# Reshaping a Two-Helix Binder on a PadR N-Terminal Domain

One arginine stands out on this target. It sits on a helix, carries a positive charge, and in the starting complex faces three acidic side chains of the binder. The target is a PadR N-terminal domain-containing transcription regulator from Photobacterium, and the binder is a 68-residue miniprotein. All structures and outcomes here are computed; none was measured in a laboratory.

Target sequence: MSNLQIVLLSQLKNHCHTGYDITKLIQHSPWKASHQQVYRELARLEASGCVSIEEVMQQGKPDKKVYSLTDLGRKMLAEAESQQPAIRKFQDDASAMLFLKQPGYYQSMKSEIEQRIAAIEAERASCTEALLLLSLDREQRLLEADAQWCQGVVRAFASGLTQAA
Starting binder sequence: SLEEILEEHEEVFEQERRERRESGDEDDEEEFAQEFGQEMYQDVKDEIGLTEENEEIVKQYMNEVFLP

Predicted complex (target, then binder):
């Protein structure tokens, strides 16, 4: 079961929702998805029997579509609770760029990180969503560590520690 | 196709815009519409790839459908 499927089924656990309700909830959550990704995945979940769609009659207008969790969907969500964690790999673009031994990349990366930290601090000040706050806290802590690393790389390149190779 | 992606995004946009208004949500409609336009742009990029021609078509569609 994908992470987006877990998120969507979780939103339906206690309440039925329209597609708009779901996309609005996701905008204020740790998991970002486009409106199209949400609707496509809801259609897949309905086709597999994990979600049902009810059309609610409206006066003189097209029926409103309301999504609900089925018994099968509840079972699938309960099975996801036993998923084992995986930790992040530290093999990314920044790791590869070390071979180029150019301090400018890491100076720019540190500047971008500092801008993102400032944006996170602003977002946290106005945020009331507990799960999003946990996610923003995690991101800020990781970014602070990466900024310190970038500074260390710049110092290492400036000191000539990497020039002998 | 490009046309299918554009039509699909417009359909979802109109459905959500209607549901948003029915819920009494007073959020900025321009920001809401801009989000949809950006999603459409990204889907065209990811699924078809952006050329100068495709990008111009997408930008014109965004201005006509999603923006006032």
């Amino acid at each position: 079961m994908s992470n987006l499927q877990i998120v969507l089924l979780s939103q339906l656990k206690n309440h039925c929702h329209t597609g708009y309700d779901i996309t609005k909830l996701i905008q204020h959550s740790p998991w970002k998805a486009s409106h199209q990704q949400v609707y496509r995945e809801l259609a897949r979940l309905e086709a597999s029997g994990c979600v049902s769609i009810e059309e609610v009659m409206q006066q003189g207008k097209p029926d409103k579509k309301v999504y609900s969790l089925t018994d099968l969907g509840r079972k699938m969500l309960a099975e996801a609770e036993s998923q084992q964690p995986a930790i992040r790999k530290f093999q990314d673009d920044a790791s590869a760029m070390l071979f180029l031994k150019q301090p400018g990349y890491y100076q720019s990366m540190k500047s971008e990180i500092e801008q993102r930290i400032a944006a996170i601090e602003a977002e946290r000040a106005s945020c009331t969503e507990a799960l999003l706050l946990l996610s923003l806290d995690r991101e800020q802590r990781l970014l602070e560590a990466d900024a310190q690393w970038c500074q260390g790389v710049v110092r290492a390149f400036a000191s000539g520690l990497t020039q002998a190779a | 196709s490009l046309e299918e992606i554009l039509e699909e995004h417009e359909e979802v946009f109109e459905q959500e815009r209607r549901e948003r208004r029915e819920s009494g949500d007073e959020d900025d409609e321009e920001e809401f519409a801009q989000e949809f336009g950006q999603e459409m742009y990204q889907d065209v990029k990811d699924e078809i790839g952006l050329t100068e021609e495709n990008e111009e078509i997408v930008k014109q569609y965004m201005n006509e459908v999603f923006l006032p």

The arginine is the target's R40, modelled in salt bridges with the binder's E8, D43 and E47. Around it lie the target's Y20, H35, Q36 and Y39, with the lysines K64 and K65 on a nearby strand. The binder covers this surface with helix 1 (which includes residues 8 to 23) and helix 2 (which includes 32 to 47). Every mutation below is in the binder. Each variant was compared with the incumbent, the best design so far, and replaced it only if predicted to be better.

1. The first variant carried E8M on helix 1 and D43N on helix 2. Both original side chains formed salt bridges with the target's R40. The binder bearing E8M and D43N was predicted to underperform the incumbent, which stayed in place. Neither new residue was placed with confidence. Both mutations removed a negative charge facing an arginine, a likely cost, though the pair cannot be separated.

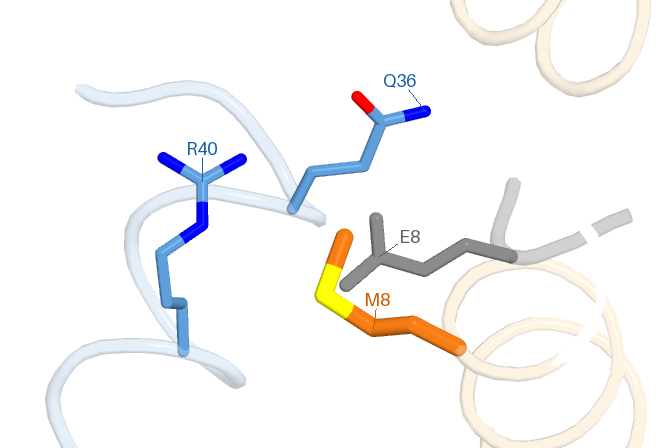
E8M in close-up, with the old side chain gray, the new one orange, and the target's Q36 and R40 blue. In every panel, a dashed line is a polar contact in that particular model; the text goes by what most predictions agree on, which may be fewer bonds.

2. Next came Q15S and E19D, both on helix 1. Q15 only grazed the target's Y39 and K65, while E19 lay against T18 and its side chain hydrogen-bonded to the backbone of Y20. Q15S with E19D / the target: unfavorable, by prediction. The incumbent was kept. The model gave no reliable placement for either residue. Both replacements are shorter, so lost reach may have mattered, but neither was tested alone here.

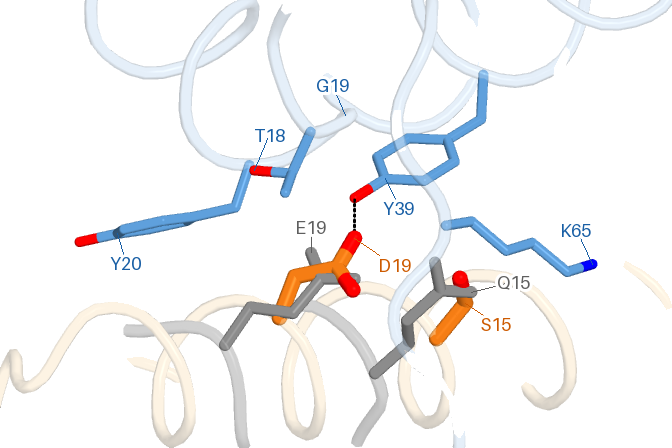
Q15S and E19D in close-up, with the target's T18, G19, Y20, Y39 and K65.

3. This variant returned to position 8 with E8D, again replacing the partner of the target's R40. Per the model, E8D probably leaves recognition of the target intact; with no gain predicted, the incumbent stayed. D8 merely brushed Q36, without the salt bridge, while the binder's E35 gained packing against H35. Aspartate keeps the negative charge, which may be why the shorter side chain was tolerated.

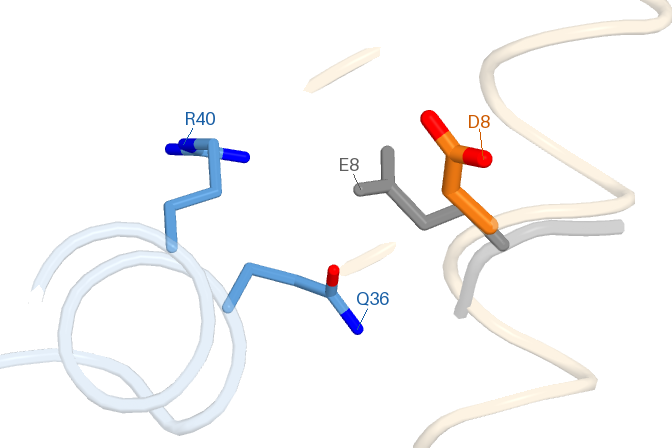
E8D in close-up, with the target's Q36 and R40.

4. E22T changed a helix 1 residue that lightly touched the target's Q58, K61 and K64. With E22T, the binder was predicted to bind the target more tightly, and this variant became the incumbent. T22 itself only skimmed K64. The gains lay at its binder neighbours: Q15 packed on K65, E19 packed on K64, and R18 hydrogen-bonded to the backbone of P62. E16 lost its contact with T23. Giving up an acid near lysines would not obviously help, so the direct contacts leave the improvement unexplained.

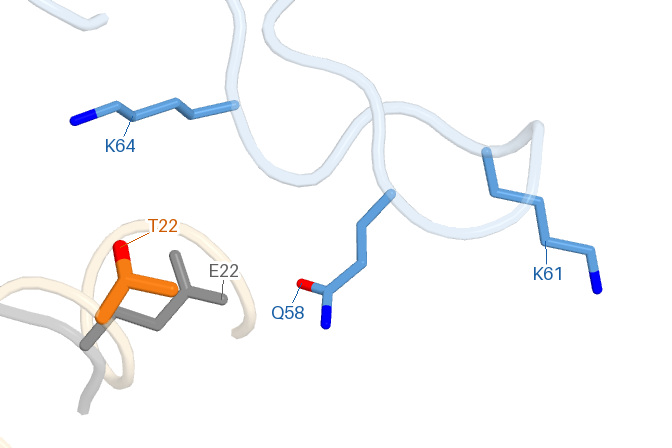
E22T in close-up, with the target's Q58, K61 and K64.

5. E8W and Q15W put two tryptophans on helix 1. E8 held its salt bridge with the target's R40, and Q15 now packed on K65. The predicted affinity of the E8W and Q15W variant for the target decreased sharply, and the incumbent remained. Neither tryptophan had a dependable position. Large, uncharged rings are poor substitutes for an acid facing arginine and a polar residue beside lysine, though the two effects were not separated.

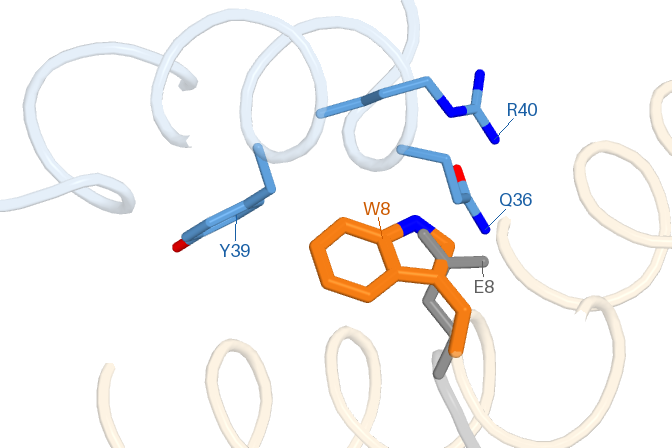
E8W in close-up, with the target's Q36, Y39 and R40.

6. E35L altered helix 2, where E35 hydrogen-bonded to the target's H35. With the incumbent as the baseline, E35L was predicted to lower affinity for the target by a large margin, so it was not carried forward. L35 could not be placed confidently. A leucine side chain cannot form hydrogen bonds, which probably explains at least part of the loss.

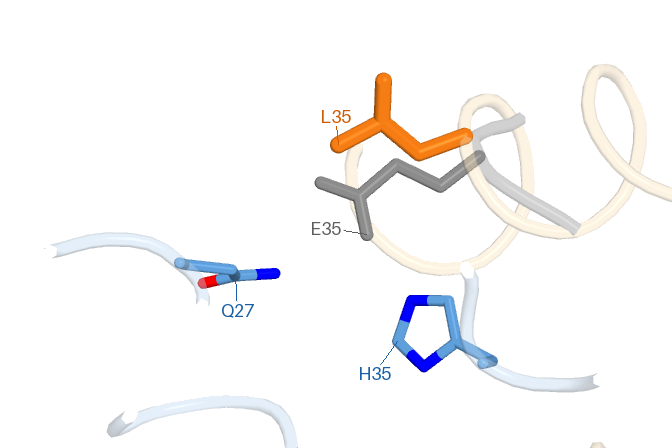
E35L in close-up, laid onto the earlier design's pose, with the target's Q27 and H35.

7. F36L changed a helix 2 residue whose ring packed on the target's H35. The binder bearing F36L was predicted to perform like the incumbent, which was retained. L36 still packed on H35. The binder's F32 gained contact with that histidine as E16 lost its own. Both phenylalanine and leucine are hydrophobic, a plausible reason for the even result.

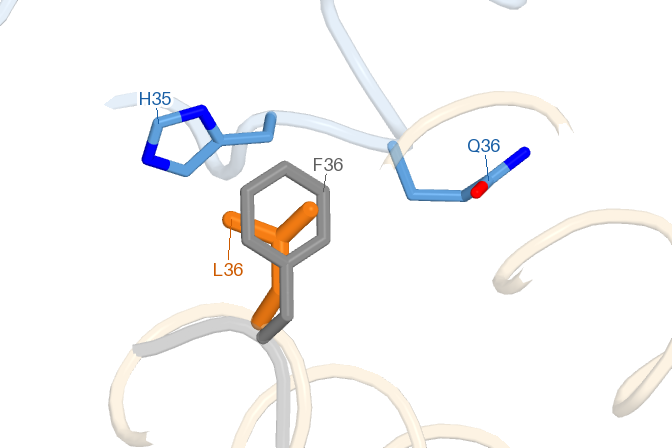
F36L in close-up, with the target's H35 and Q36.

8. Q15E introduced an acid on helix 1 where Q15 packed on the target's K65. Q15E / the target: unfavorable, by prediction, and the incumbent stood. E15 had no trustworthy placement. Charge alone would suggest that glutamate suits a lysine, so the contacts do not explain this result.

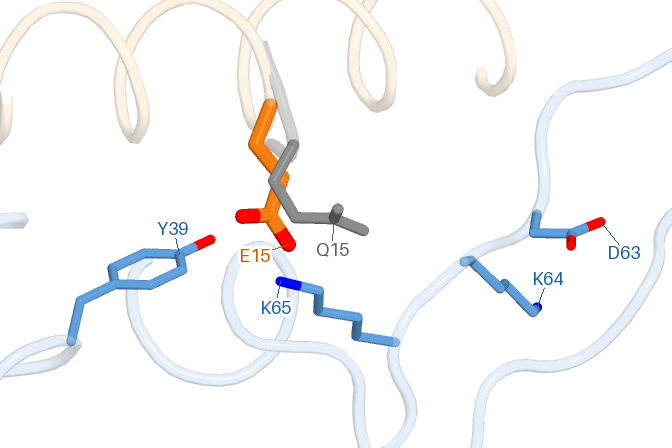
Q15E in close-up, with the target's Y39, D63, K64 and K65.

9. H9N and S23A were made together on helix 1. H9 packed on the target's Q36, and S23 just reached Y20. Per the model, H9N with S23A probably enhances recognition of the target, and the pair was carried forward in a new incumbent. N9 packed on Q36 and also hydrogen-bonded to it, while A23 packed on Y20. Among the binder's other residues, F32 gained H35, F36 gained packing and a backbone hydrogen bond to Q36, and V12 lost Q36. The added polar pairing at N9 may have helped, but the credit belongs to the pair.

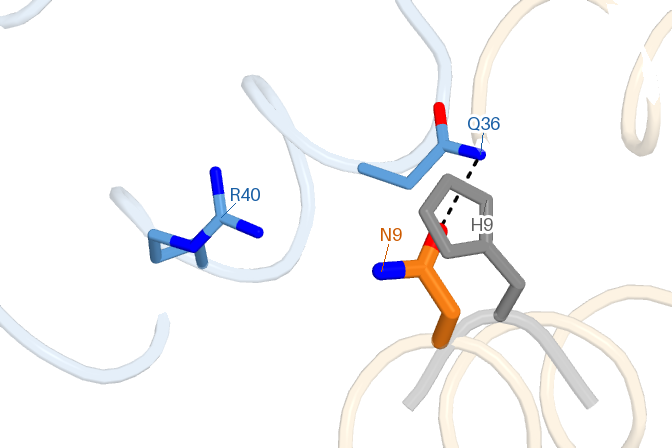
H9N in close-up, with the target's Q36 and R40.

10. E16S and F36G trimmed both helices. E16 packed on the target's Y20, H35 and Y39 and hydrogen-bonded to H35; F36 packed on H35 and Q36, with its backbone hydrogen-bonded to Q36. With E16S and F36G, the binder was predicted to bind the target far less tightly, and the incumbent stayed. Neither position was modelled confidently. Glycine has no side chain to replace the hydrophobic ring, a likely contributor, although E16S came with it.

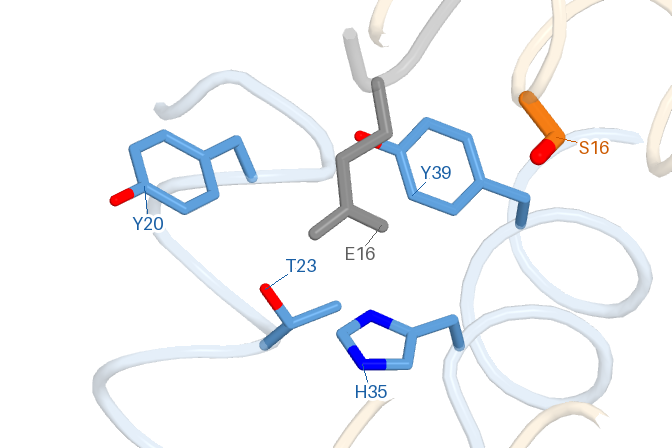
E16S in close-up, laid onto the earlier design's pose, with the target's Y20, T23, H35 and Y39.

11. Q15I and T22A again altered helix 1. Q15 packed on the target's K65, and T22 lightly touched D63 and K64. The predicted affinity of the Q15I and T22A variant for the target decreased greatly, leaving the incumbent unchanged. I15 packed on Y39 instead, and A22 grazed Q58 and K61. Both mutations reduced polarity near charged residues, but these modest contact changes do not account for so large a drop.

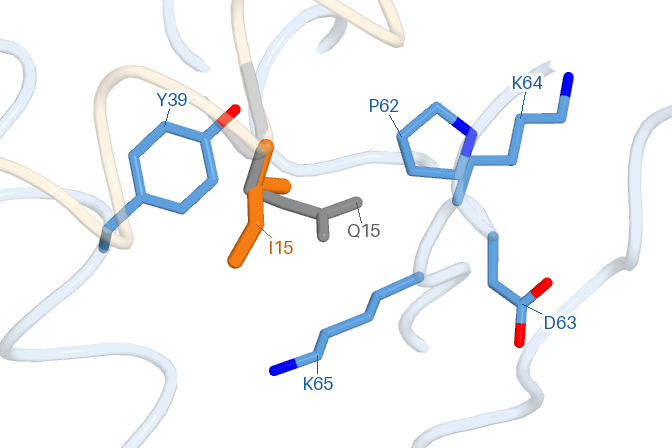
Q15I in close-up, with the target's Y39, P62, D63, K64 and K65.

12. E16Q and E39H changed one glutamate on each helix. E16 packed on the target's Y20, H35 and Y39 and hydrogen-bonded to H35. E39 packed on S34 and H35, its side chain bonding to the backbone of H35. With the incumbent as the baseline, E16Q with E39H was predicted to lower affinity for the target severely, and it was set aside. Neither replacement was confidently positioned. Losing the acid at position 39 may have contributed, but the pair hides each share.

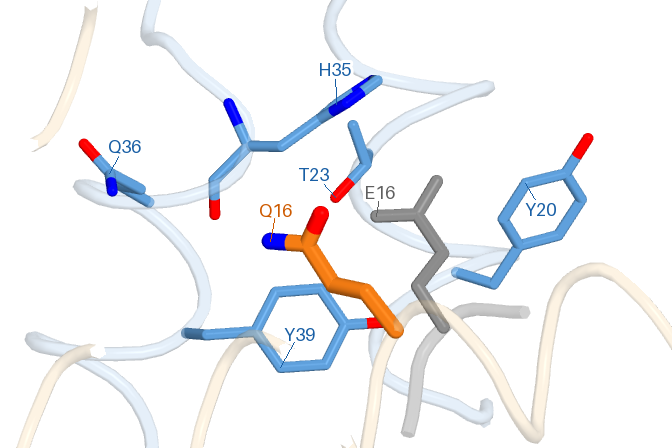
E16Q in close-up, with the target's Y20, T23, H35, Q36 and Y39.

13. V12L enlarged a hydrophobic helix 1 residue that packed on the target's Y39. The binder bearing V12L was predicted to underperform the incumbent, which held its place. L12 reached H35, Q36 and Y39, and the binder's E39 and D43 gained contacts with H35 and Q36. However, Q15 lost K65, E16 lost its packing on Y39, and F36 lost its backbone bond to Q36. The larger side chain may have crowded its neighbours.

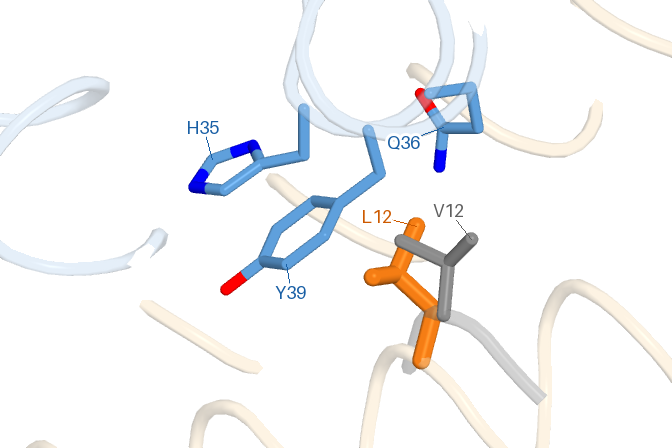
V12L in close-up, with the target's H35, Q36 and Y39.

14. E19Q replaced a well-connected helix 1 glutamate. It packed on the target's T18 and K64, and its side chain hydrogen-bonded to Y39 and to the backbones of Y20 and K65. E19Q / the target: strongly unfavorable, by prediction. The incumbent was kept. Q19 packed only on Y20. Some binder neighbours gained contacts, but Q15 lost K65 and E16 lost its bond to H35. Glutamine lacks the negative charge that suits nearby lysines, a probable reason for the decline.

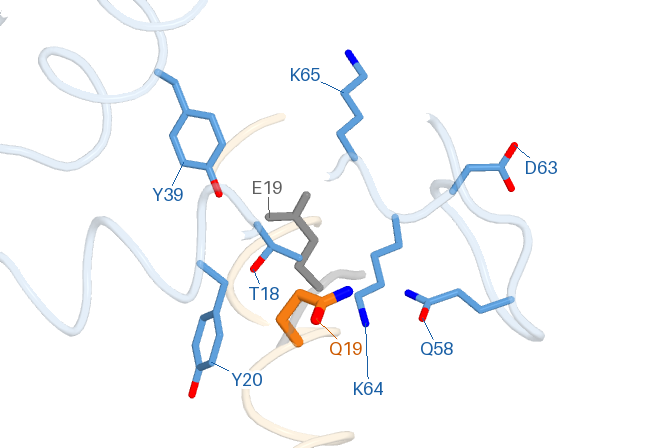
E19Q in close-up, with the target's T18, Y20, Y39, Q58, D63, K64 and K65.

15. V12L appeared again, now with E16A. V12 packed on the target's Y39; E16 packed on Y20, H35 and Y39 and hydrogen-bonded to H35. Per the model, V12L with E16A probably enhances recognition of the target, and the pair entered a new incumbent. L12 packed on Q36 and Y39, and A16 on Y39. The binder's Q15 and E19 also gained Y39, and R18 gained P62, while F36 lost its backbone bond to Q36. Since V12L alone had fared worse, the small alanine may have made room for leucine; E16A was never tested alone.

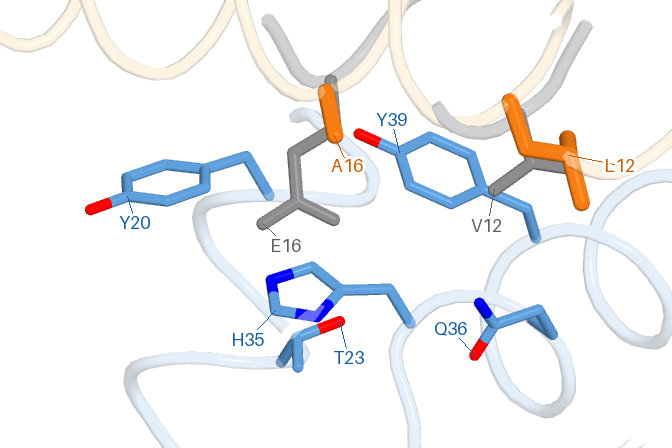
V12L and E16A in close-up, with the target's Y20, T23, H35, Q36 and Y39.

16. A16Y and E39S followed. A16 packed on the target's Y39, while E39 packed on S34 and H35 and hydrogen-bonded to both the side chain and backbone of H35. With A16Y and E39S, the binder was predicted to bind the target less tightly, so the incumbent remained. Y16 packed on H35 and Y39, and S39 contacted S34 and Q36. Elsewhere, E8 lost R40. Short, uncharged serine kept none of E39's contacts with H35, a possible cause, though A16Y may share it.

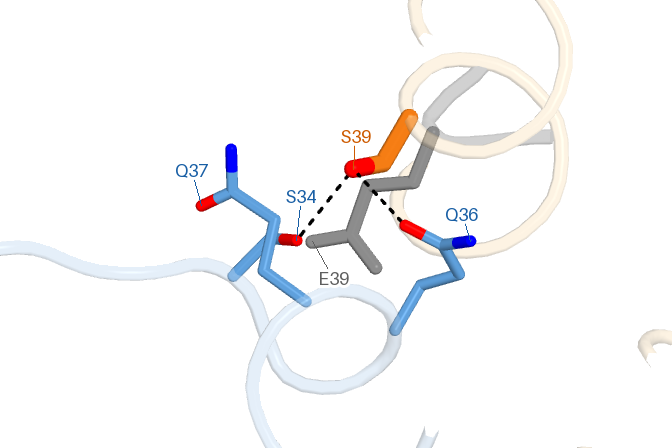
E39S in close-up, the old binder laid onto the new pose, with the target's S34, Q36 and Q37.

17. The last variant combined E19K and E39K. E19 packed on the target's T18, Y20, Y39 and K64, with hydrogen bonds to Y39 and the backbones of Y20 and K65; E39 contacted S34 and H35 as before. The predicted affinity of the E19K and E39K variant for the target decreased dramatically, and the incumbent stood. Neither lysine was placed reliably. At position 19, a positive charge would probably be repelled by K64 and K65, but the two mutations were not separated.

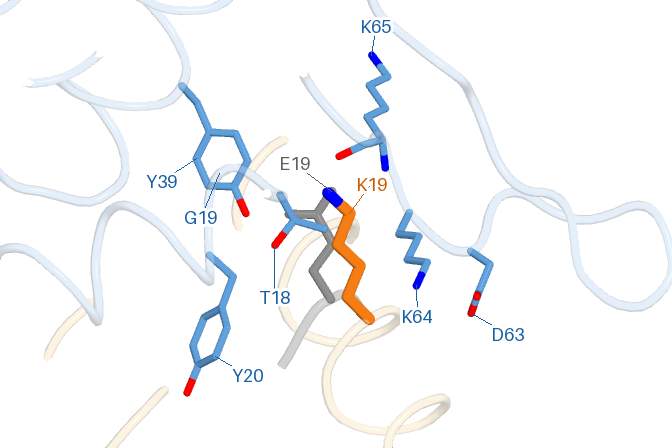
E19K in close-up, laid onto the earlier design's pose, with the target's T18, G19, Y20, Y39, D63, K64 and K65.

The overall best was therefore the variant from the fifteenth trial, which carries H9N, V12L, E16A, E22T and S23A. It was predicted to be far better than the starting design.

Final binder sequence: SLEEILEENEELFEQARRERRTAGDEDDEEEFAQEFGQEMYQDVKDEIGLTEENEEIVKQYMNEVFLP

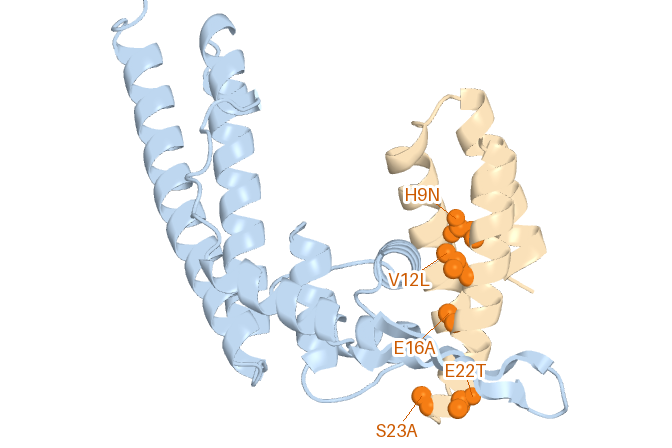
The whole final complex, with the target pale blue, the binder pale orange, and the side chains that differ from the start shown as orange spheres.

The predictions favor a binder that places acids against this target's basic patches. Glutamate at position 19 has the clearest support: glutamine alone was strongly unfavorable, and aspartate and lysine also failed, though in pairs. Near R40, position 8 tolerated either acid, while its uncharged replacements failed only in company. On helix 2, E35 should keep its polar, acidic side chain rather than become leucine. E39 also looks worth keeping, although each of its replacements was paired with another mutation.

Position 36 wants a hydrophobic side chain, either phenylalanine or leucine; glycine appeared only in a losing pair. Positions 12 and 16 should be chosen together, since leucine at 12 was favored with alanine at 16 but not with the original glutamate. Asparagine at 9 and alanine at 23 are supported as a pair, and threonine at 22 on its own, without a clear contact-based reason. Glutamine is the safest choice at 15, where even glutamate did worse. Above all, the predictions advise against giving up acids beside the target's lysines and arginine without testing each change alone, and against enlarging one side chain without checking its neighbours.